A glutamine on a loop of the target, a bacterial MaoC family dehydratase, sat where the first and second heavy-chain loops of an antibody Fv converged. Beside it ran strands mixing acidic, basic and hydrophobic side chains.

Target sequence: MKSKKTFGVNLDKIQIGMQESYSCIITEEQVVKFAELSGDKNPIHLDEQYASKSRYKKRLAHGLFCASFFSAMFGTKLPGEGCVYANQKLYFKRPIYIGDMVEASIEVLKIDYAKKKVIFKTICRVKNKIAIDGEAEIFIP

Starting design: VH: QVQLVESGAEVKKPGSSVKVSCKASGGTFSQYVISWVRQAPGRGLEWMGRFIPNPGRANYAQNFPGRVTITADKSTSTVYMELRSLTSDDTAVYYCARQENANYAGVWGQGTMVTVSS VL: AIRMTQSPSTLSASVGDRVTITCRASQTVRGYLAWYQQKPGKAPKLLIYDAKKLHSGVPSRFSGSGSGTEFTLTISSLQPDDFATYYCQQIWSARNFTFGQGTRLEIK

Here is the predicted structure of the unmutated complex.
Amino acid sequence: MKSKKTFGVNLDKIQIGMQESYSCIITEEQVVKFAELSGDKNPIHLDEQYASKSRYKKRLAHGLFCASFFSAMFGTKLPGEGCVYANQKLYFKRPIYIGDMVEASIEVLKIDYAKKKVIFKTICRVKNKIAIDGEAEIFIP
Amino acid sequence: QVQLVESGAEVKKPGSSVKVSCKASGGTFSQYVISWVRQAPGRGLEWMGRFIPNPGRANYAQNFPGRVTITADKSTSTVYMELRSLTSDDTAVYYCARQENANYAGVWGQGTMVTVSS
Amino acid sequence: AIRMTQSPSTLSASVGDRVTITCRASQTVRGYLAWYQQKPGKAPKLLIYDAKKLHSGVPSRFSGSGSGTEFTLTISSLQPDDFATYYCQQIWSARNFTFGQGTRLEIK
């Protein structure tokens, strides 16, 4: 018998405690592009003078742009191709500024083999402090 | 059914090390996430760390800096916990426990008594 | 690491009593909490996982509740077999899957 492997990793190869990470420096170009794509053109992200008068004092990256790095890891690394991003809880703990080094990480917390679901811990850190906290639910068909 | 059988009791001198084994049977070893938990006499449970077979690495509790090493031998389905630089405060029962599909432990070894005395 | 504090440390009760043991976390663990029972000379036994879910084979008189930082284990009608020490464990942060200090349930 030949099974057709269309996409993605086998659920049986996923274990509690598996993790992946991704790091990048947040650039002005990235933030401008995300504002354009999403329509979120709030001047707190785009206008240095406006941001300098805010409680943040500098332009912020969009929280959802930084959280998008979890999607990249799910789709390309762990579990990889063919997985379905079913649910995400996010808690924005600290601002992320243009120029910050963001480390995004995902870690397997729980596996439901019967429902083919994996629960991930999802964290973004800046200077080793949690800026974004959360968890995601990934379905592996 | 998965069973965890630990090595026998040990008596050690301060400054030495101990290596406790945990042999798993009744399942697929590559699916075993084995954690280690100790309990001093009359005291509570203390999590020490775990071994994750794929990719084959360990996580350690922060309160044992540099003193604990957790390794495995896949061919014998055995996980080892080594604790170095022993003091009398390390006298305890050392349990191994299996995590299956979440971070809680549903299957436990019988415990290994380690006594550290001069 | 996340500290887990149980109360009371010791609880005296009679067969048939309703007993409640609490567990408080120093920071949120969401619903990632387990409860264990331990009798002298024996390994811990899992009772409840994910704060509220009863492990297979555990009598229905045991229940768990709570989320975030405050959790409760309840025994609705205490039986002789229930006199033991009870531990909570946070299963959220792998830096240290911390246990509470334990609650010893004694016969009155």

All structures and binding effects here were computed, not measured. Binder residues are marked heavy or light and numbered sequentially along each chain; the rest, including that glutamine, Q15, belong to the target.

## Variant 1: heavy N54L, light R95K

Heavy N54 hydrogen-bonded to the K13 backbone and Q15 and touched M18, while light R95 had no steady partner. The swaps were expected to improve binding, and this variant became the template for further changes.

Heavy L54 kept its backbone bond to Q15 and lay against K13, Q15 and M18. Light K95 sat near the similarly charged R125, so leucine's packing seemed the likelier benefit, though neither swap was tested alone.

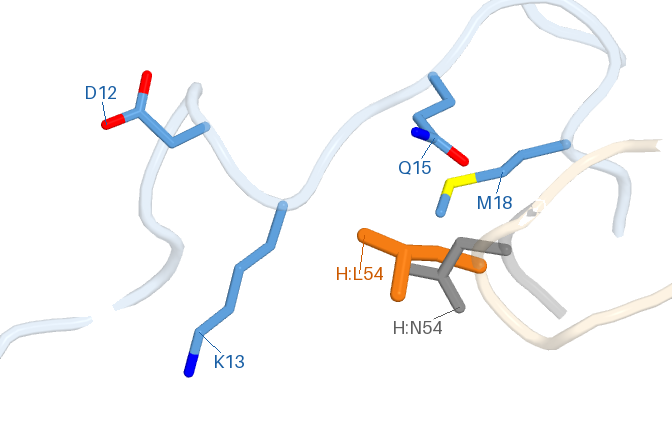
Heavy N54L, old side chain gray and new orange, with target D12, K13, Q15 and M18 in blue. Here and below, any dashes link polar atoms that lie close in one sampled model; some don't hold up in repeat predictions, and the text doesn't count them.

## Variant 2: heavy P53L, light W92D

Heavy P53 rested on Q15, and light W92 covered L109 and K121. With both swapped, the complex was predicted to form far less readily, and the template stayed. No reliable pose emerged, but aspartate may have uncovered L109 while bringing negative charge near D133 and E135.

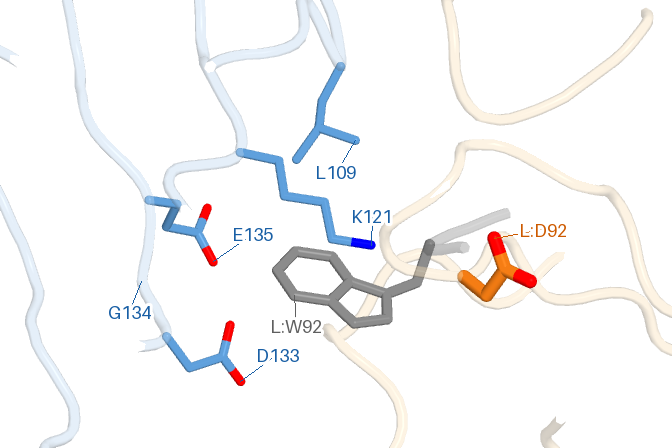
Light W92D laid onto the earlier pose, with L109, K121, D133 and E135.

## Variant 3: heavy L54I, light R30F, light S93I

Heavy L54 touched K13, Q15 and M18, light R30 lay on Y91 and paired with D133 and E135, and light S93 grazed K121. The predicted outcome was a large loss of affinity, and the swaps were dropped. The binder could not be placed confidently; losing the arginine's salt bridges was one plausible cause.

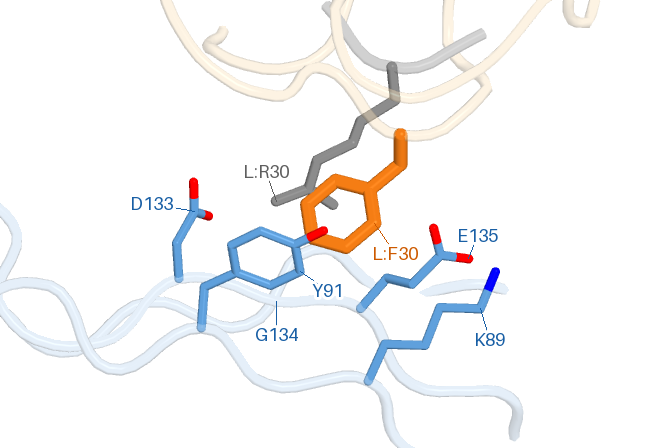
Light R30F with K89, Y91, D133 and E135.

## Variant 4: heavy P55R

Heavy P55 made no lasting contact with the target. The swap was expected to improve binding and joined the template.

Heavy R55 lay along M18, hydrogen-bonded to the Q19 backbone and formed a salt bridge with E20, while heavy I52 gained contact with Q15. Arginine probably suited this spot because its long stem could cover the methionine while its charged tip reached the acid.

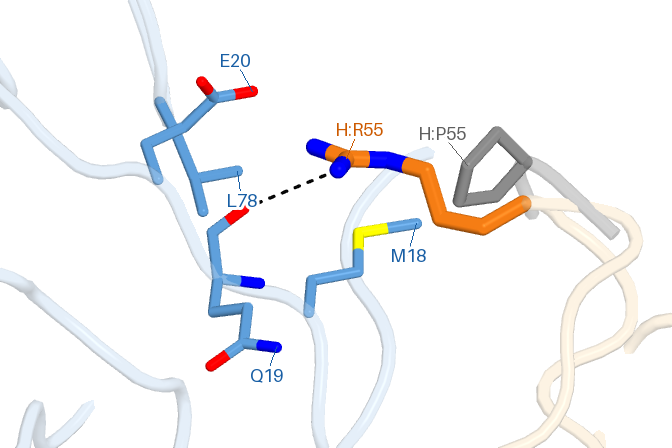
Heavy P55R with M18, Q19, E20 and L78.

## Variant 5: heavy L54F, light R30L, light Y32N

Heavy L54 sat against K13, Q15 and M18, light R30 paired with D133, and light Y32 touched L109 and K110 while hydrogen-bonding to E135. After these swaps the modelled complex formed far less readily, so none was kept. Without a dependable pose, lost light-chain polar contacts could not be separated from possible crowding by phenylalanine.

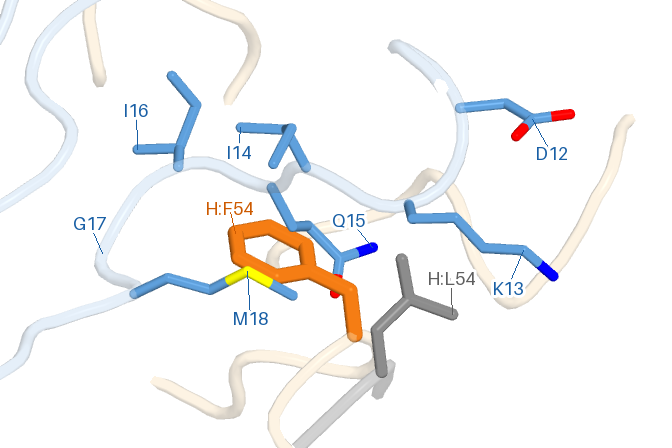
Heavy L54F laid onto the earlier pose, with the target stretch from D12 to M18.

## Variant 6: heavy I52F, P53Q and A102G

Heavy I52 leaned on Q15 and G17, heavy P53 brushed Q15, and heavy A102 met K110. The prediction was a steep drop in affinity, leaving the template unchanged. The pose was uncertain, though a phenyl ring may have been too bulky against the backbone at G17.

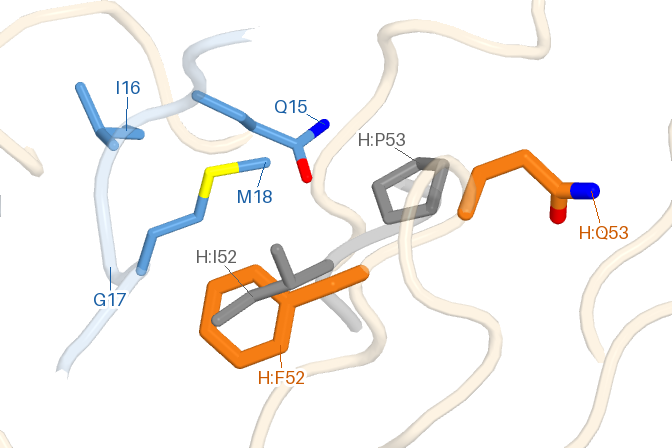
Heavy I52F and P53Q with Q15, I16, G17 and M18.

## Variant 7: heavy R50N

Heavy R50 formed a salt bridge with E107. The swap was expected to weaken binding greatly and was discarded. Asparagine found no steady partner, and light-chain packing on K110 and E135 also diminished. Short and neutral, it apparently could not replace an ion pair that helped seat the Fv.

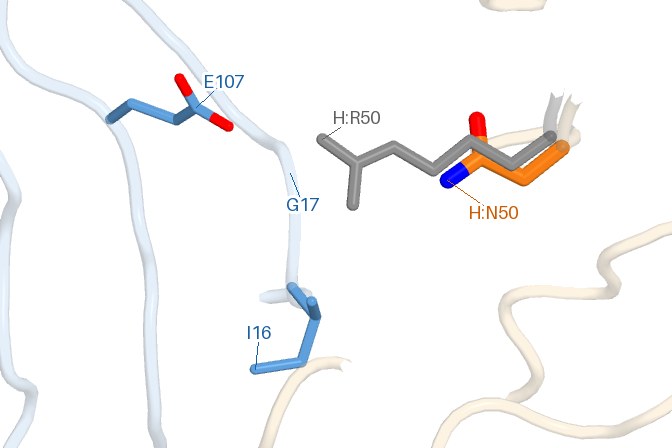
Heavy R50N with I16, G17 and E107.

## Variant 8: heavy V33P, N101S and A102T

Heavy V33 touched Q15, heavy N101 bonded to the I111 backbone through both main chain and side chain, and heavy A102 rested on K110. With these swaps the complex was predicted to form less readily, and the template stood.

Heavy S101 kept only the main-chain bond, and heavy T102 merely skimmed L109 and K110. New contacts with I16, L109, I111 and Y113 seemingly failed to compensate.

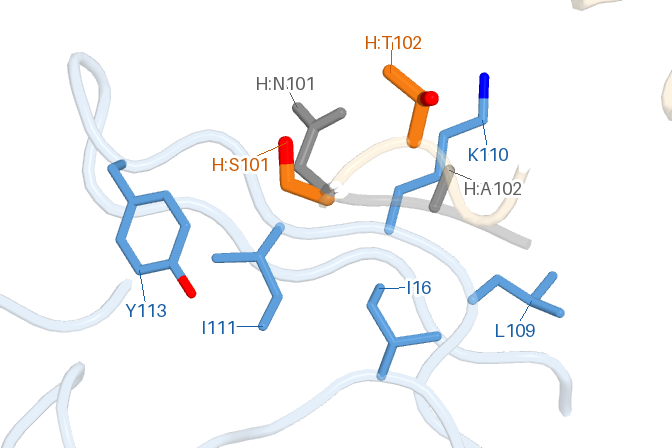
Heavy N101S and A102T with I16, L109, K110, I111 and Y113.

## Variant 9: heavy P53Q, heavy L54N, light R30M

Heavy P53 grazed Q15, heavy L54 covered K13, Q15 and M18, and light R30 engaged Y91 and D133. The computed result was a large loss of affinity, and nothing carried forward. No trustworthy pose resulted. Since the starting design had accommodated heavy N54, suspicion fell more on the lost positive charge or the replaced proline.

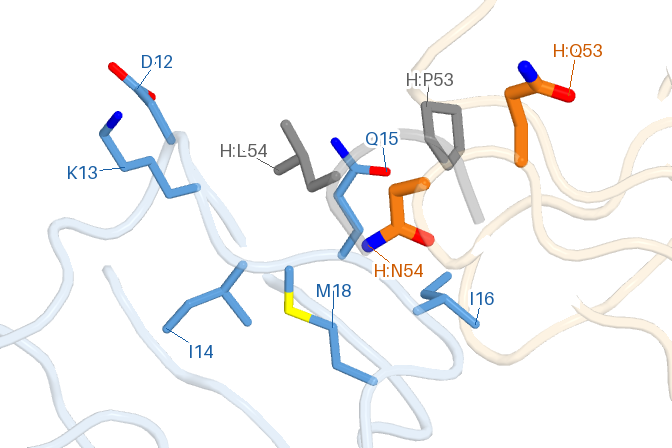
Heavy L54N and P53Q with K13, Q15, I16 and M18.

## Variant 10: heavy Q31R, heavy E100Y, light A94S

Heavy Q31, heavy E100 and light A94 only brushed Q15, I16 and E107, respectively. Together the swaps were expected to improve binding, and all entered the template.

Heavy R31 formed a salt bridge with D12, heavy Y100 settled against Y113, and light S94 hydrogen-bonded to E107. Heavy Q99 also reached I16, although heavy N101 lost its side-chain bond to I111. Each swap gave a marginal position a chemically matched partner, so any could have contributed.

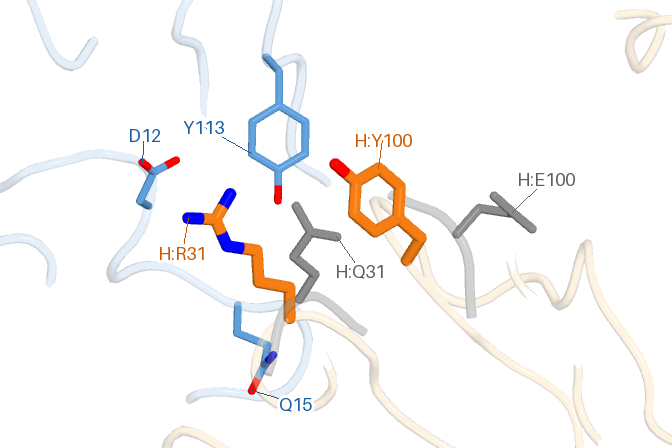
Heavy Q31R and E100Y with D12, Q15 and Y113.

## Variant 11: heavy P53R, light W92R

Heavy P53 scarcely met Q15, while light W92 spanned L109, K121 and E135. After the swaps the modelled complex formed about as readily, and the template was retained.

Heavy R53 made a backbone hydrogen bond to Q15. Light R92 still held K121, paired with D133 and bonded to the G134 backbone. These gains perhaps offset the lost tryptophan packing and the broken bridge between light R30 and E135.

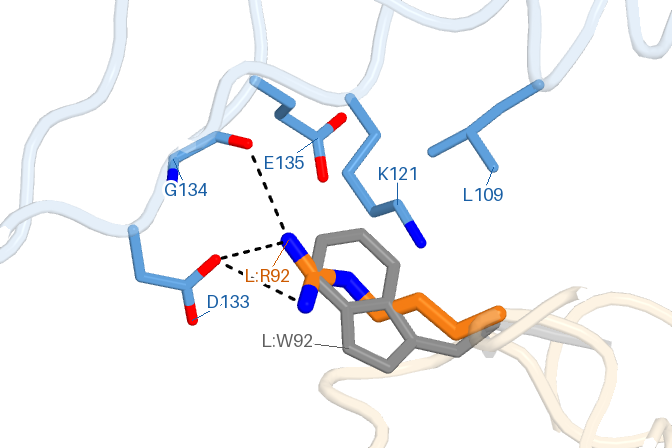
Light W92R with L109, K121, D133, G134 and E135.

## Variant 12: light R30D

Light R30 lay on Y91 and bridged to D133 and E135. The predicted outcome was a severe loss of affinity, and the swap was rejected. No pose could be trusted, but reversing the charge probably turned attraction to those acids into repulsion. This fitted the earlier losses in variants that removed this arginine.

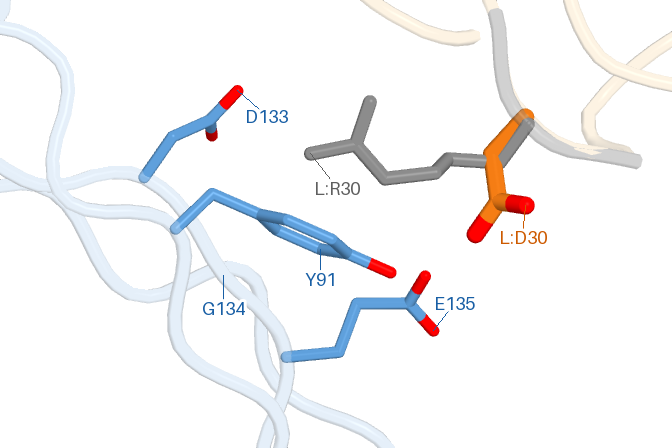
Light R30D laid onto the earlier pose, with Y91, D133 and E135.

## Variant 13: light Y32E

Light Y32 nestled against L109, K110 and E135, hydrogen-bonding to the last. The swap was expected to weaken binding sharply and was not kept. The binder's placement was unresolved; glutamate presumably sacrificed the ring's packing and set a like charge beside E135.

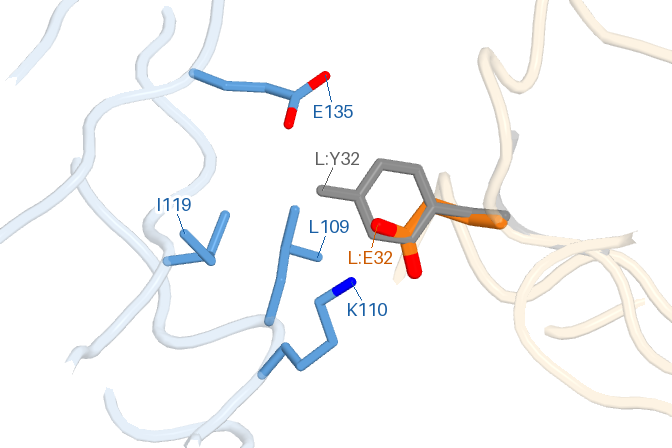
Light Y32E laid onto the earlier pose, with L109, K110, I119 and E135.

## Variant 14: heavy V33Y and A102D

Heavy V33 fitted against Q15 and I16, and heavy A102 against K110. With both enlarged, the complex was predicted to form far less readily, so the template stayed.

Both new residues touched I16, and the tyrosine hydrogen-bonded to Q15 and the I16 backbone. However, the pose shifted, parting heavy R50 from E107 and heavy I52 from Q15 and G17. The added bulk likely displaced contacts worth more than those it made.

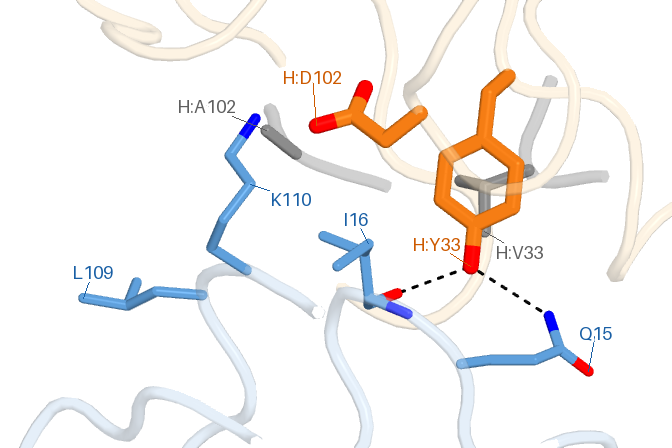
Heavy V33Y and A102D with Q15, I16, L109 and K110.

## Variant 15: heavy R50G

Heavy R50 still paired with E107. The computed outcome was a large loss of affinity, and the swap was dropped. Glycine made no stable contact, and light R30 lost E135. Despite new heavy-chain contacts with G17 and M18, the missing E107 bridge again seemed decisive.

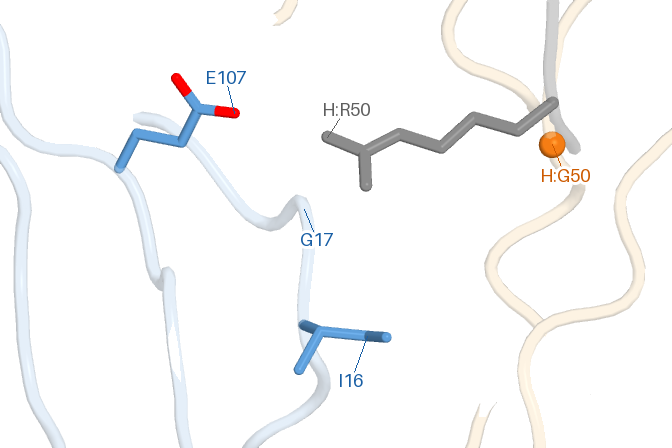
Heavy R50G with I16, G17 and E107.

## Variant 16: heavy V33S, heavy N101D, light D50Q

Heavy V33 touched Q15 and I16, heavy N101 held I111 and Y113, and light D50 paired with K110. The swaps were expected to weaken binding greatly and were set aside.

The replacements made only glancing contacts, heavy S30 lost its bond to Q15, and heavy Y100 left Y113. Heavy D101 did not take over the K110 salt bridge, suggesting that an acid's placement mattered as much as its charge.

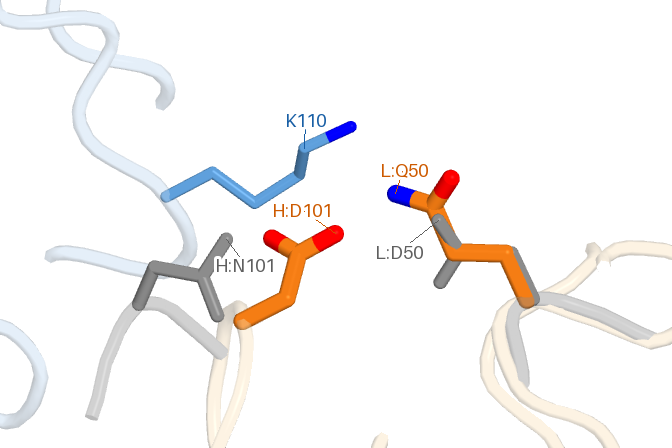
Heavy N101D and light D50Q with K110, the old binder laid onto the new pose.

## Variant 17: heavy A102G

Heavy A102 rested on K110. Without its methyl group, the modelled complex formed about as readily, and the template kept alanine. Glycine only grazed I16 and L109, and heavy V33 and heavy Q99 slipped off I16. Those contacts appeared dispensable, pointing to the other swaps as likelier causes of variant 6's loss.

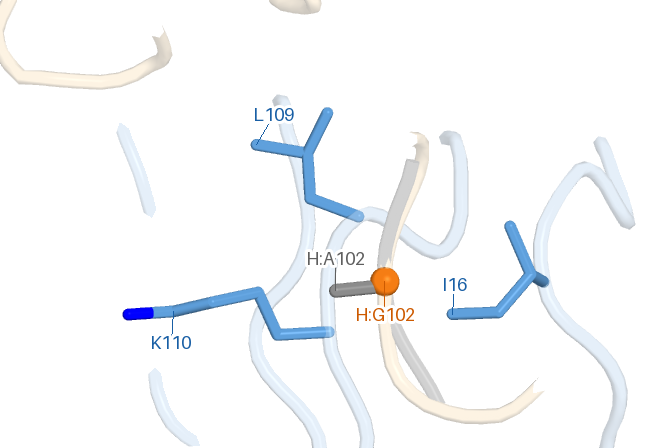
Heavy A102G with I16, L109 and K110.

## What the predictions favored

Variant 10 was the best overall, with a confident modelled interface and far better predicted binding than the start. It carried heavy Q31R, N54L, P55R and E100Y, plus light A94S and R95K.

Final design: VH: QVQLVESGAEVKKPGSSVKVSCKASGGTFSRYVISWVRQAPGRGLEWMGRFIPLRGRANYAQNFPGRVTITADKSTSTVYMELRSLTSDDTAVYYCARQYNANYAGVWGQGTMVTVSS VL: AIRMTQSPSTLSASVGDRVTITCRASQTVRGYLAWYQQKPGKAPKLLIYDAKKLHSGVPSRFSGSGSGTEFTLTISSLQPDDFATYYCQQIWSSKNFTFGQGTRLEIK

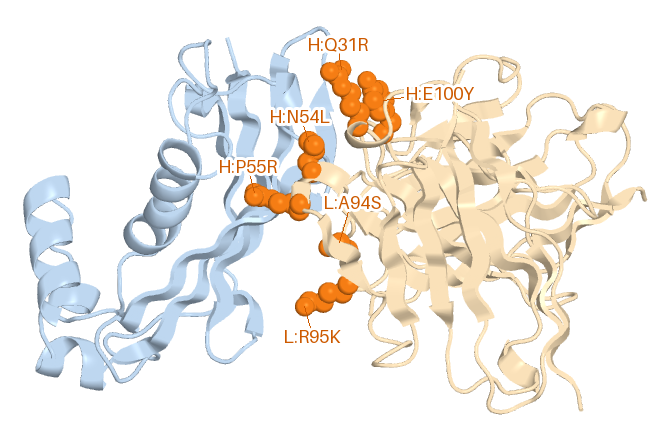
The final complex, target pale blue and binder pale orange, with side chains that differ from the start as orange spheres.

The predictions favored arginines facing the target's acids: heavy R50 at E107, heavy R55 at E20, and light R30 at D133 and E135. Single swaps supported each, as they did the aromatic light Y32 over L109. Combined swaps suggested, less firmly, heavy R31 at D12, aliphatic heavy I52 and heavy L54 around Q15, aromatic heavy Y100 on Y113, heavy N101 along I111, acidic light D50 at K110, and the hydroxyl of light S94 at E107.

Heavy position 102 tolerated glycine, and light 92 accepted arginine alongside heavy P53R. The predictions argued against acids near D133 and E135, removing heavy R50, and enlarging heavy positions 33 and 102 together.